# Changing a nanobody against a YCII-related protein

The target was a YCII-related domain-containing protein from Bacillales.

Target sequence: MKFVIHFTTGTAWKQGQPHWKQGLVPHREYVREALAKGILIAGGPFMDHTGGLIILEVDSIEEAQEFAENDPAVIDKKFEAAIYPWEPLEGIFN

Starting nanobody, numbered sequentially along the chain: QVQLVETGGGLVQPGGSLRLSCTASGFDFGFYYMTWYRQAPGKQRELVAVIGPGGSSTNYTDSVRGRFTISRDNTKNMVYLQMNSLKPEDTAVYYCNVDGYDSWGQGTQVTVSS

In silico complex, binder last:
């Protein structure tokens, strides 16, 4: 089952500063580990520096919520995460 | 471990061009912002250009905007800086860097003089 995680800026985000000034290396490592586990379908930062998006393949919304809660960027309040169960249209995701 | 190797520097006349290259290893290159910095003698290291993980997002310091182009090839773990219309004030050692790492290569010298 596919889930979209929409990251937006949290209370610890340095307003007006780009992604690379926010100390997001632990978050990038966390997402890279999801790719290595085979659960990351796609993702990346938004080019306007307002957040980012990832797409997960996991078995339940509870697993997607646990993934988001354990993300270092969410723990550090640099991001907030909103989770959406997602059904792609016919295309490269199905 | 992170390794960064800069090449392509040299001596060039004002108005000339150079293409710098950075070979990166020891990390999952496609997940990181990559940057070029430069440092002139007696000055602090300054940001020149930034490129996003996918190669589409770029940013430049004002003094090089329109003259320099940053690019990357994620299949070769390479970052490039195409420098056109070079000026004497572009003279510096140029370094590439990876987002959030306190690890630097040796740099490559660019000298622009008449």
């Amino acid at each position: 089952m596919k889930f979209v995680i929409h990251f937006t800026t949290g209370t610890a985000w340095k307003q007006g500063q780009p992604h690379w000034k926010q100390g997001l290396v632990p978050h990038r490592e966390y997402v890279r580990e999801a790719l290595a586990k085979g659960i990351l379908i796609a993702g990346g930062p938004f080019m306007d520096h307002t957040g980012g998006l990832i797409i997960l393949e996991v078995d339940s919304i509870e697993e997607a919520q646990e993934f988001a809660e354990n993300d270092p960027a969410v723990i550090d309040k640099k991001f907030e995460a909103a989770i959406y169960p997602w059904e792609p249209l016919e295309g490269i995701f199905n | 471990q992170v390794q960064l190797v800069e090449t392509g520097g040299g001596l060039v006349q004002p108005g000339g061009s150079l293409r710098l290259s950075c070979t990166a290893s020891g990390f999952d290159f496609g997940f990181y912002y990559m940057t070029w910095y430069r440092q002139a003698p007696g000055k602090q290291r300054e940001l020149v250009a930034v490129i996003g993980p996918g190669g589409s997002s770029t940013n430049y310091t004002d003094s090089v905007r329109g003259r320099f182009t940053i690019s990357r090839d994620n299949t070769k773990n390479m970052v490039y800086l195409q420098m056109n219309s070079l000026k004497p004030e572009d003279t510096a050692v140029y370094y590439c860097n990876v987002d959030g790492y306190d690890s630097w290569g040796q740099g490559t010298q660019v000298t622009v003089s008449s």

All structures and binding outcomes here were computed, not measured.

## 1. Y32H and S57W

Binding with Y32H and S57W was predicted to worsen relative to the starting design, which remained the running best. In the binder's CDR1 loop, Y32 had hydrogen-bonded to target E29, while S57 in CDR2 had only grazed target M47 and H49. The candidate could not be placed reliably, so either the loss of that bond or crowding by tryptophan may have been responsible.

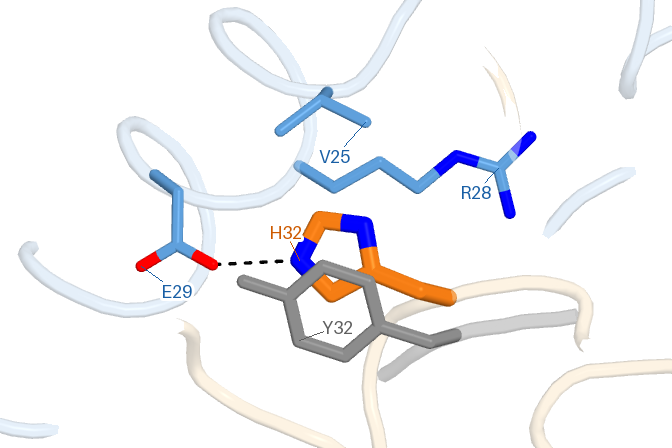
Y32H beside target V25, R28 and E29, with the old side chain gray, the new one orange and target residues blue. Each close-up shows one of several predicted models, with close polar atoms joined by dashes; the text counts only contacts that most of the models share.

## 2. G100L

Once G100L was made, the binder was expected to grip about as tightly as the running best, and the change was not kept. In CDR3, G100 had brushed target V25. Leucine reached target K21, but binder D99 stopped packing against target W20, so gain and loss may have cancelled.

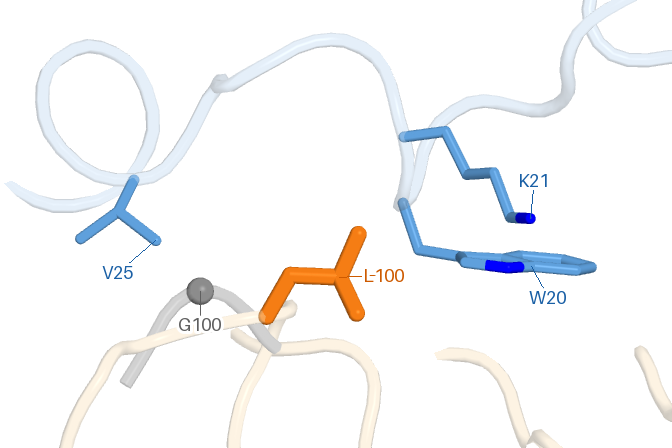
G100L with target W20, K21 and V25.

## 3. F31G

Due to F31G, the predicted interaction was severely undermined. The ring of F31 in CDR1 had rested on V31, R32 and L35 of a target helix, and with glycine no dependable binding position emerged. Glycine removes the side chain and loosens the backbone, which suggested that an important hydrophobic anchor had been lost.

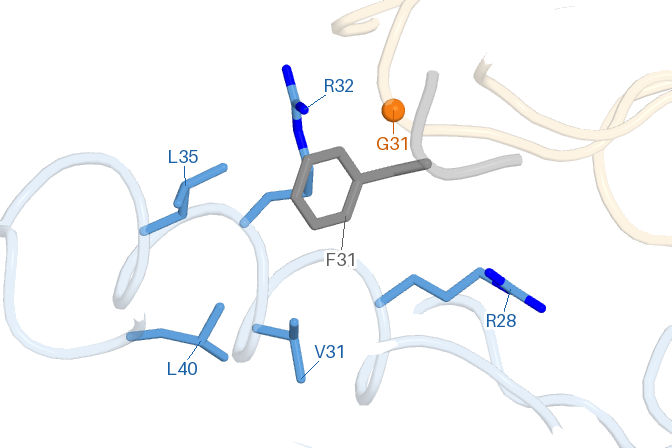
F31G with target R28, V31, R32, L35 and L40.

## 4. S56G

There was reason to expect that S56G made binding neither stronger nor weaker, and the running best stood. S56 in CDR2 had packed against target M47, which glycine only skimmed. That small contact apparently contributed little.

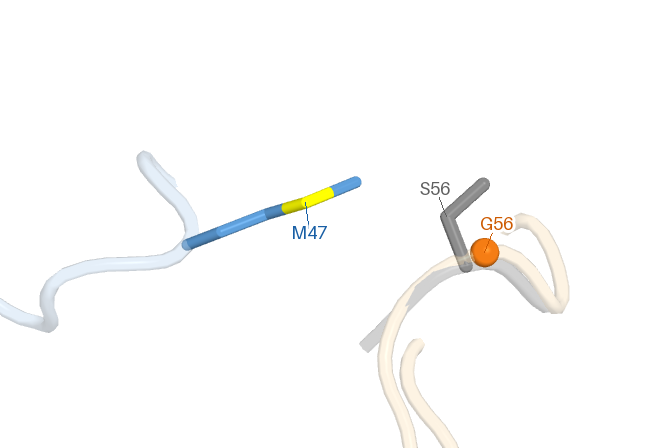
S56G beside target M47.

## 5. Y33S

With Y33S, predicted binding worsened sharply. Y33 in CDR1 had nestled among target H19, W20, R28 and P45, and the serine candidate had no trustworthy placement. Serine retains a hydroxyl but lacks the ring, so tyrosine's reach and broad aromatic surface were probably what mattered.

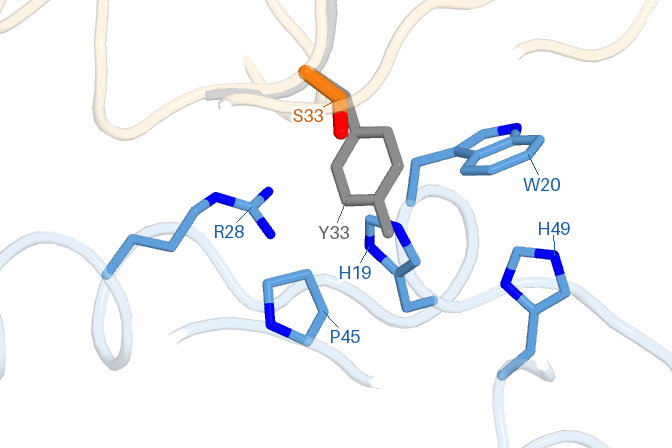
Y33S with target H19, W20, R28, P45 and H49.

## 6. S56G and D99N

Once S56G and D99N were made, the modelled grip was far looser than that of the running best, and the complex was uncertain. Binder S56 had touched target M47, while D99 in CDR3 had packed against target W20 and formed a salt bridge with target R28. Since S56G alone had been tolerated, suspicion fell on D99N, which keeps roughly the same shape but removes the negative charge.

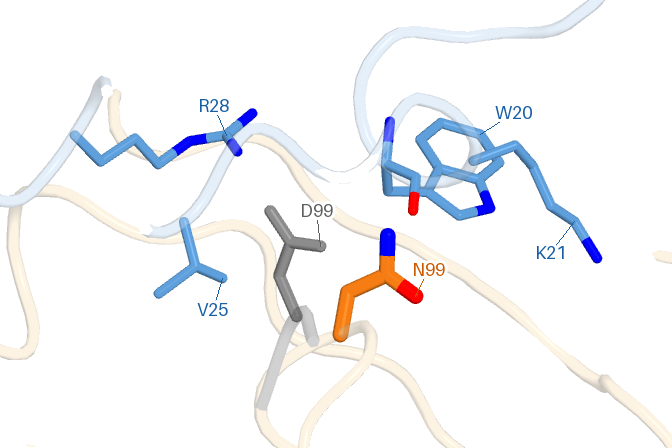
D99N laid onto the earlier design's pose, with target W20, K21, V25 and R28.

## 7. Y33H and V50S

Y33H and V50S together greatly undermined the predicted interaction, leaving no convincing arrangement. Binder Y33 and V50, the latter in CDR2, had both lain against target W20. A smaller ring and a polar serine would plausibly cover that tryptophan less well, although their effects could not be separated.

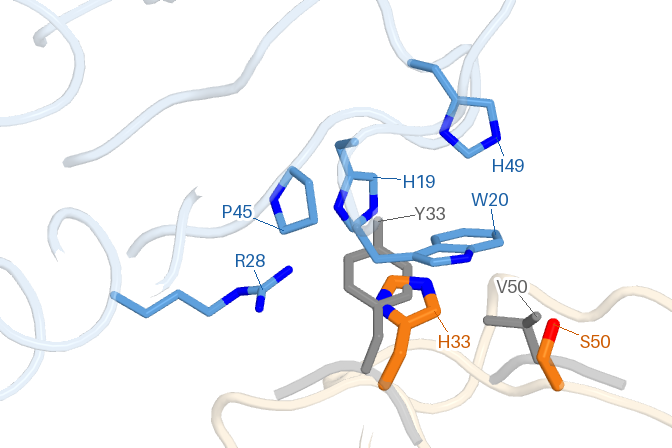
Y33H and V50S with target H19, W20, R28, P45 and H49.

## 8. Y32D

There was reason to expect that Y32D made binding stronger, and this candidate became the running best. Tyrosine's hydrogen bond to target E29 gave way to an aspartate that packed against target R28 and formed a salt bridge with target R32. A short acidic side chain probably suited these neighbouring arginines.

Elsewhere, binder D28 gained a backbone hydrogen bond with target R32 and binder Y101 settled against target V25, while binder S56 lost its packing on target M47.

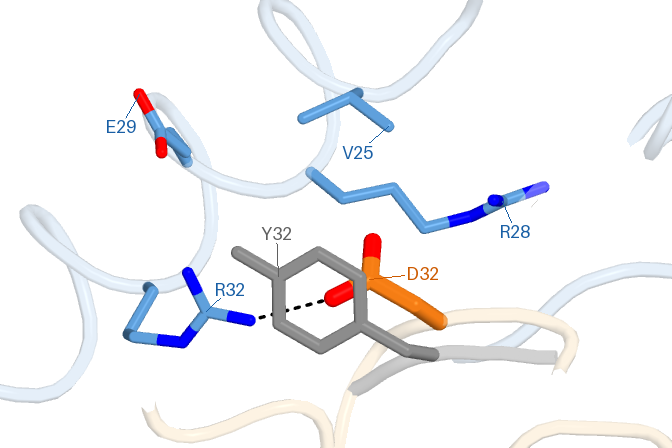
Y32D with target V25, R28, E29 and R32.

## 9. F31W and P53T

Binding with F31W and P53T was predicted to worsen greatly, and the binder's position became unclear. In the running best, F31 lay against target R28, V31, R32, L35 and L40 and had a backbone hydrogen bond with that R28. P53 in CDR2 met P45 on a target strand. Tryptophan may have been too bulky, or losing proline may have relaxed a useful loop shape.

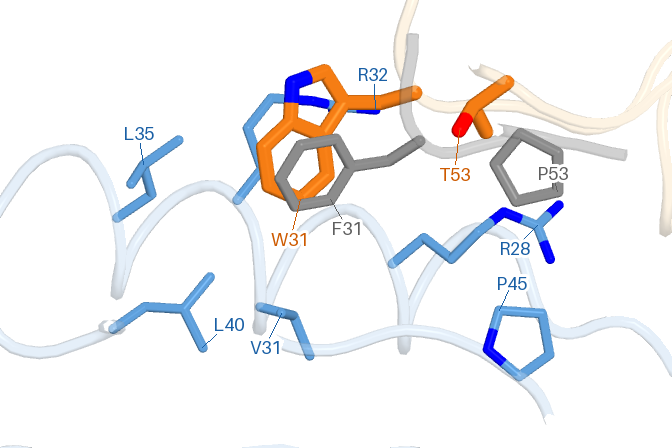
F31W and P53T with target R28, V31, R32, L35, L40 and P45.

## 10. D32W and V50W

Once D32W and V50W were made, the binder was expected to hold on far more loosely than the running best, with no reliable fit. D32W removed the charge that had paired with target R32, and V50W put a large ring where valine already met target W20. Lost attraction and crowding were both plausible causes.

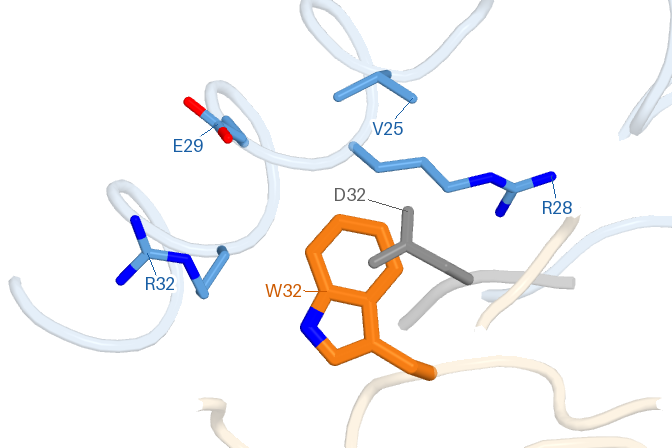
D32W with target V25, R28, E29 and R32.

## 11. F29Y and Y33R

Due to F29Y and Y33R, the computed interaction was badly weakened and its geometry left in doubt. F29 in CDR1 had made only glancing contact with target R32, whereas binder Y33 had been closely packed. Replacing that ring with a positive charge near target R28 seemed the likelier cause, though neither change was tried alone.

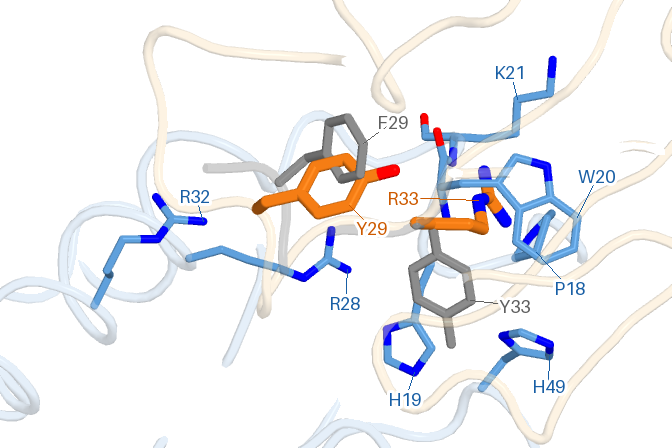
Y33R and F29Y laid onto the earlier design's pose, with target residues including H19, W20, R28 and R32.

## 12. Y33V and D99S

There was reason to expect that Y33V and D99S made binding weaker, and the binder shifted on the target. Valine kept target H19 and W20 and reached M47, but gave up R28, P45 and H49. Binder D99, by now packing against target W20 and V25, became a serine that kept W20 and made a backbone hydrogen bond with target R28.

Binder Y101 gained a hydrogen bond to target E29, while binder D28 and F31 lost their backbone hydrogen bonds. The new contacts apparently did not repay the losses.

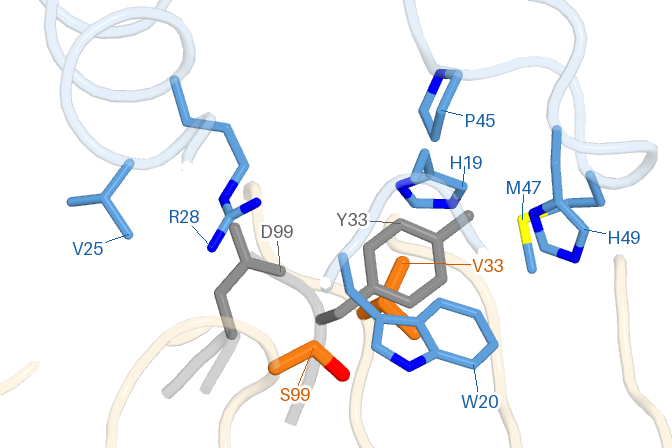
Y33V and D99S with target H19, W20, V25, R28, P45, M47 and H49.

## 13. D32W and G100I

With D32W and G100I, predicted binding fell steeply, and no credible complex emerged. The binder again lost the aspartate that paired with target R32, while its G100 had scarcely met target W20. Leucine had earlier been tolerated at position 100, which pointed toward D32W, although branched isoleucine could also have strained the loop.

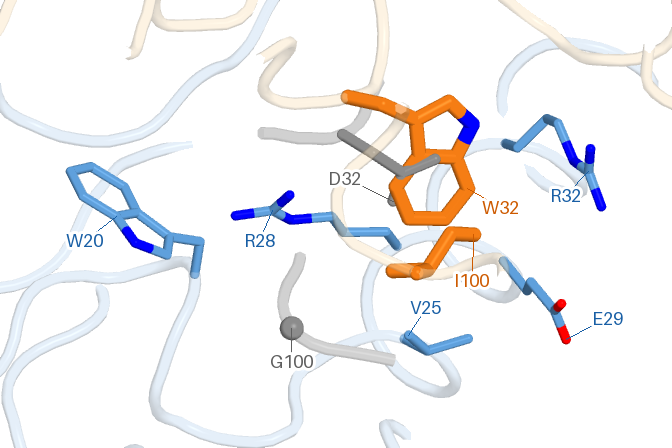
D32W and G100I with target W20, V25, R28, E29 and R32.

## 14. F27Y and D32Q

Once F27Y and D32Q were made, the binder was predicted to grip more tightly than the running best, and both changes were carried forward. F27 in CDR1 had only brushed target E29, whereas tyrosine, with its added hydroxyl, hydrogen-bonded to it. Glutamine gave up the salt bridge with target R32 but packed against target V25 and R28, hydrogen-bonding to R28 and to the backbone of V25.

Binder D28 exchanged its backbone hydrogen bond with target R32 for a salt bridge, binder Y33 gained a hydrogen bond to target H19, and binder F31 lost its backbone bond with target R28. This reworked polar network may explain the gain, but neither change could be credited alone.

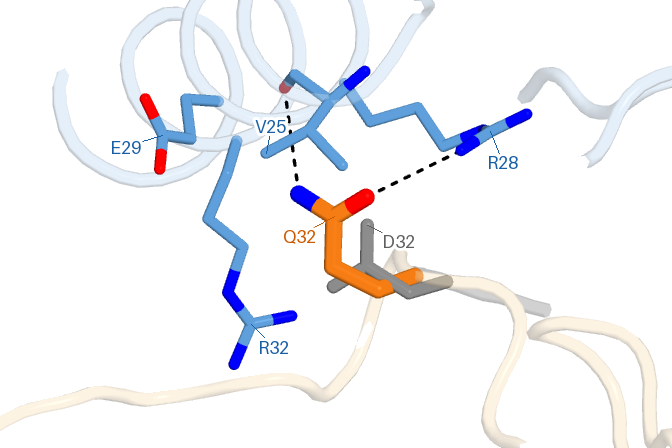
D32Q with target V25, R28, E29 and R32.

## 15. D28Y and S56L

Due to D28Y and S56L, the modelled interaction was reinforced, giving a new running best. Leucine packed against target M47, which serine had by then only grazed. Tyrosine surrendered the salt bridge with target R32 and just skimmed target E29 and R32, and binder Y33 lost its hydrogen bond to target H19. Hydrophobic contact with methionine may have outweighed these losses; the contacts showed no clear benefit from D28Y.

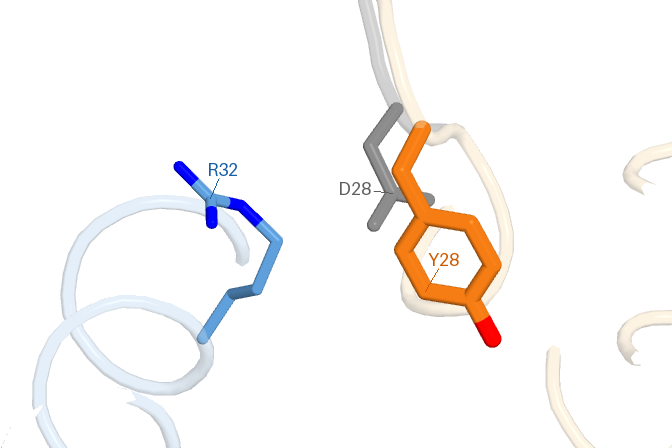
D28Y beside target R32.

## 16. Y33Q and S57W

There was reason to expect that Y33Q and S57W made binding much weaker, with no dependable placement. Glutamine lacked the ring that had fitted among target H19, W20, R28 and P45, a likely cause given the other changes at this position. Binder S57 had hardly touched target M47, but added bulk there may also have hurt.

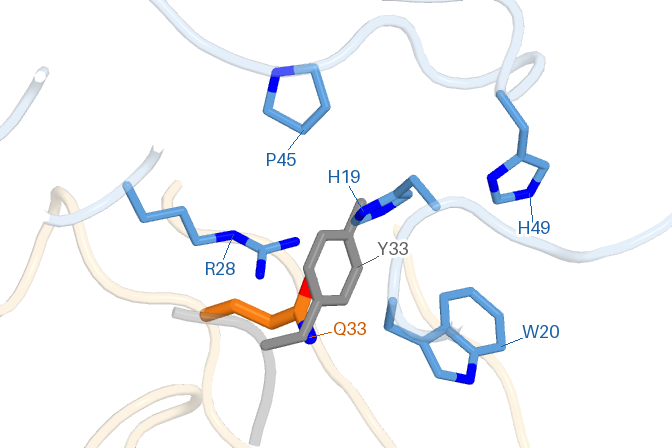
Y33Q with target H19, W20, R28, P45 and H49.

## 17. F31V and Y101I

Binding with F31V and Y101I was predicted to worsen sharply. Valine touched target R28 and R32 but no longer reached the target's hydrophobic V31, L35 and L40. In CDR3, isoleucine only grazed target V25, where tyrosine had packed, and binder Q32 lost its hydrogen bond to that residue's backbone. Hydrophobic character without the reach of the rings seemed insufficient.

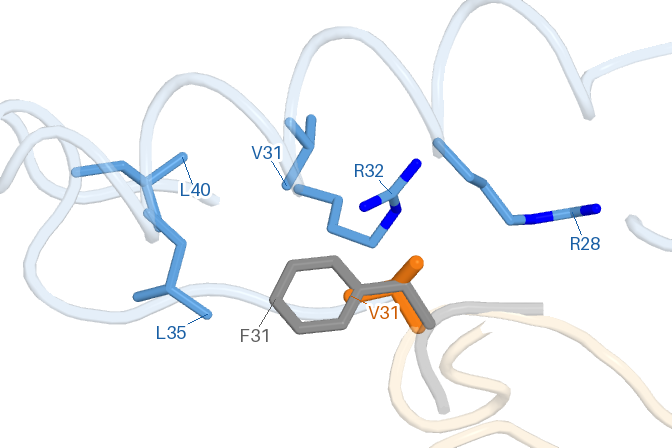
F31V with target R28, V31, R32, L35 and L40.

## 18. Q32E and N59G

Once Q32E and N59G were made, the expected grip was looser than that of the running best, which was retained. Glutamate still packed against target V25 and R28 and formed a salt bridge with the latter, but lost glutamine's hydrogen bonds to target E29 and the V25 backbone. Unlike an amide, a charged carboxylate cannot donate hydrogen bonds, and it might repel target E29. However, N59G also removed a CDR2 contact with target W20, so the cause remained ambiguous.

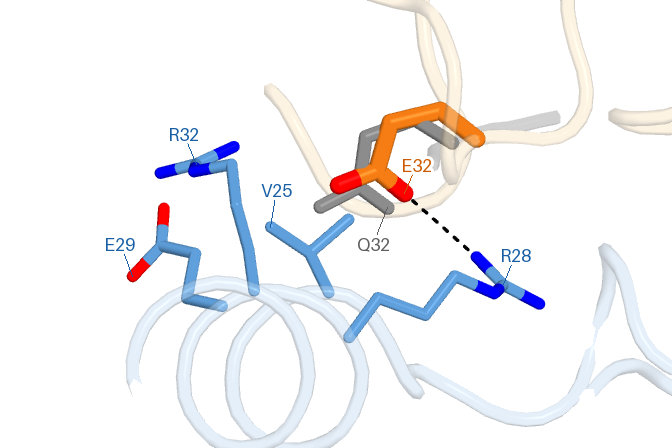
Q32E with target V25, R28, E29 and R32.

## The final design and what the target wanted

Candidate 15 was the best overall, with this sequence: QVQLVETGGGLVQPGGSLRLSCTASGYYFGFQYMTWYRQAPGKQRELVAVIGPGGLSTNYTDSVRGRFTISRDNTKNMVYLQMNSLKPEDTAVYYCNVDGYDSWGQGTQVTVSS

It carried F27Y, D28Y, Y32Q (by way of aspartate) and S56L. It was predicted to bind far better than the starting design, through a confidently modelled interface.

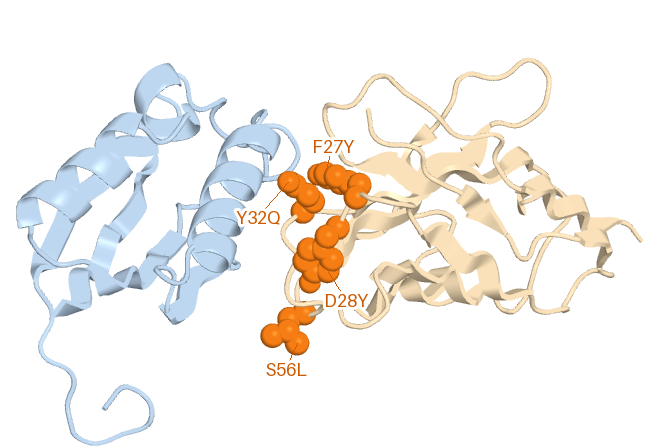
The final complex, with the target pale blue, the binder pale orange and side chains that differ from the start as orange spheres.

The predictions favored an interface built around CDR1. Binder F31 covered the target patch of V31, L35 and L40, and binder Y33 sat among target H19, W20, R28 and P45. Both positions appeared to need an aromatic ring of about the original size. Between them, position 32 favored a polar side chain able to engage the target helix: aspartate improved on tyrosine, and glutamine did better still when paired with binder Y27 facing target E29.

Around this core, the predictions favored keeping binder V50, N59 and D99 against target W20, binder P53 against target P45 and binder Y101 against target V25, with a hydrophobic L56 reaching target M47. These preferences were less certain because they came from paired changes. Binder position 56 also tolerated glycine, and position 100 tolerated leucine.

The predictions argued most clearly against stripping the ring from binder F31 or Y33. They also disfavored every candidate that removed the acid at binder position 99 or introduced tryptophan at 31, 32, 50 or 57, although none of those changes was tested alone.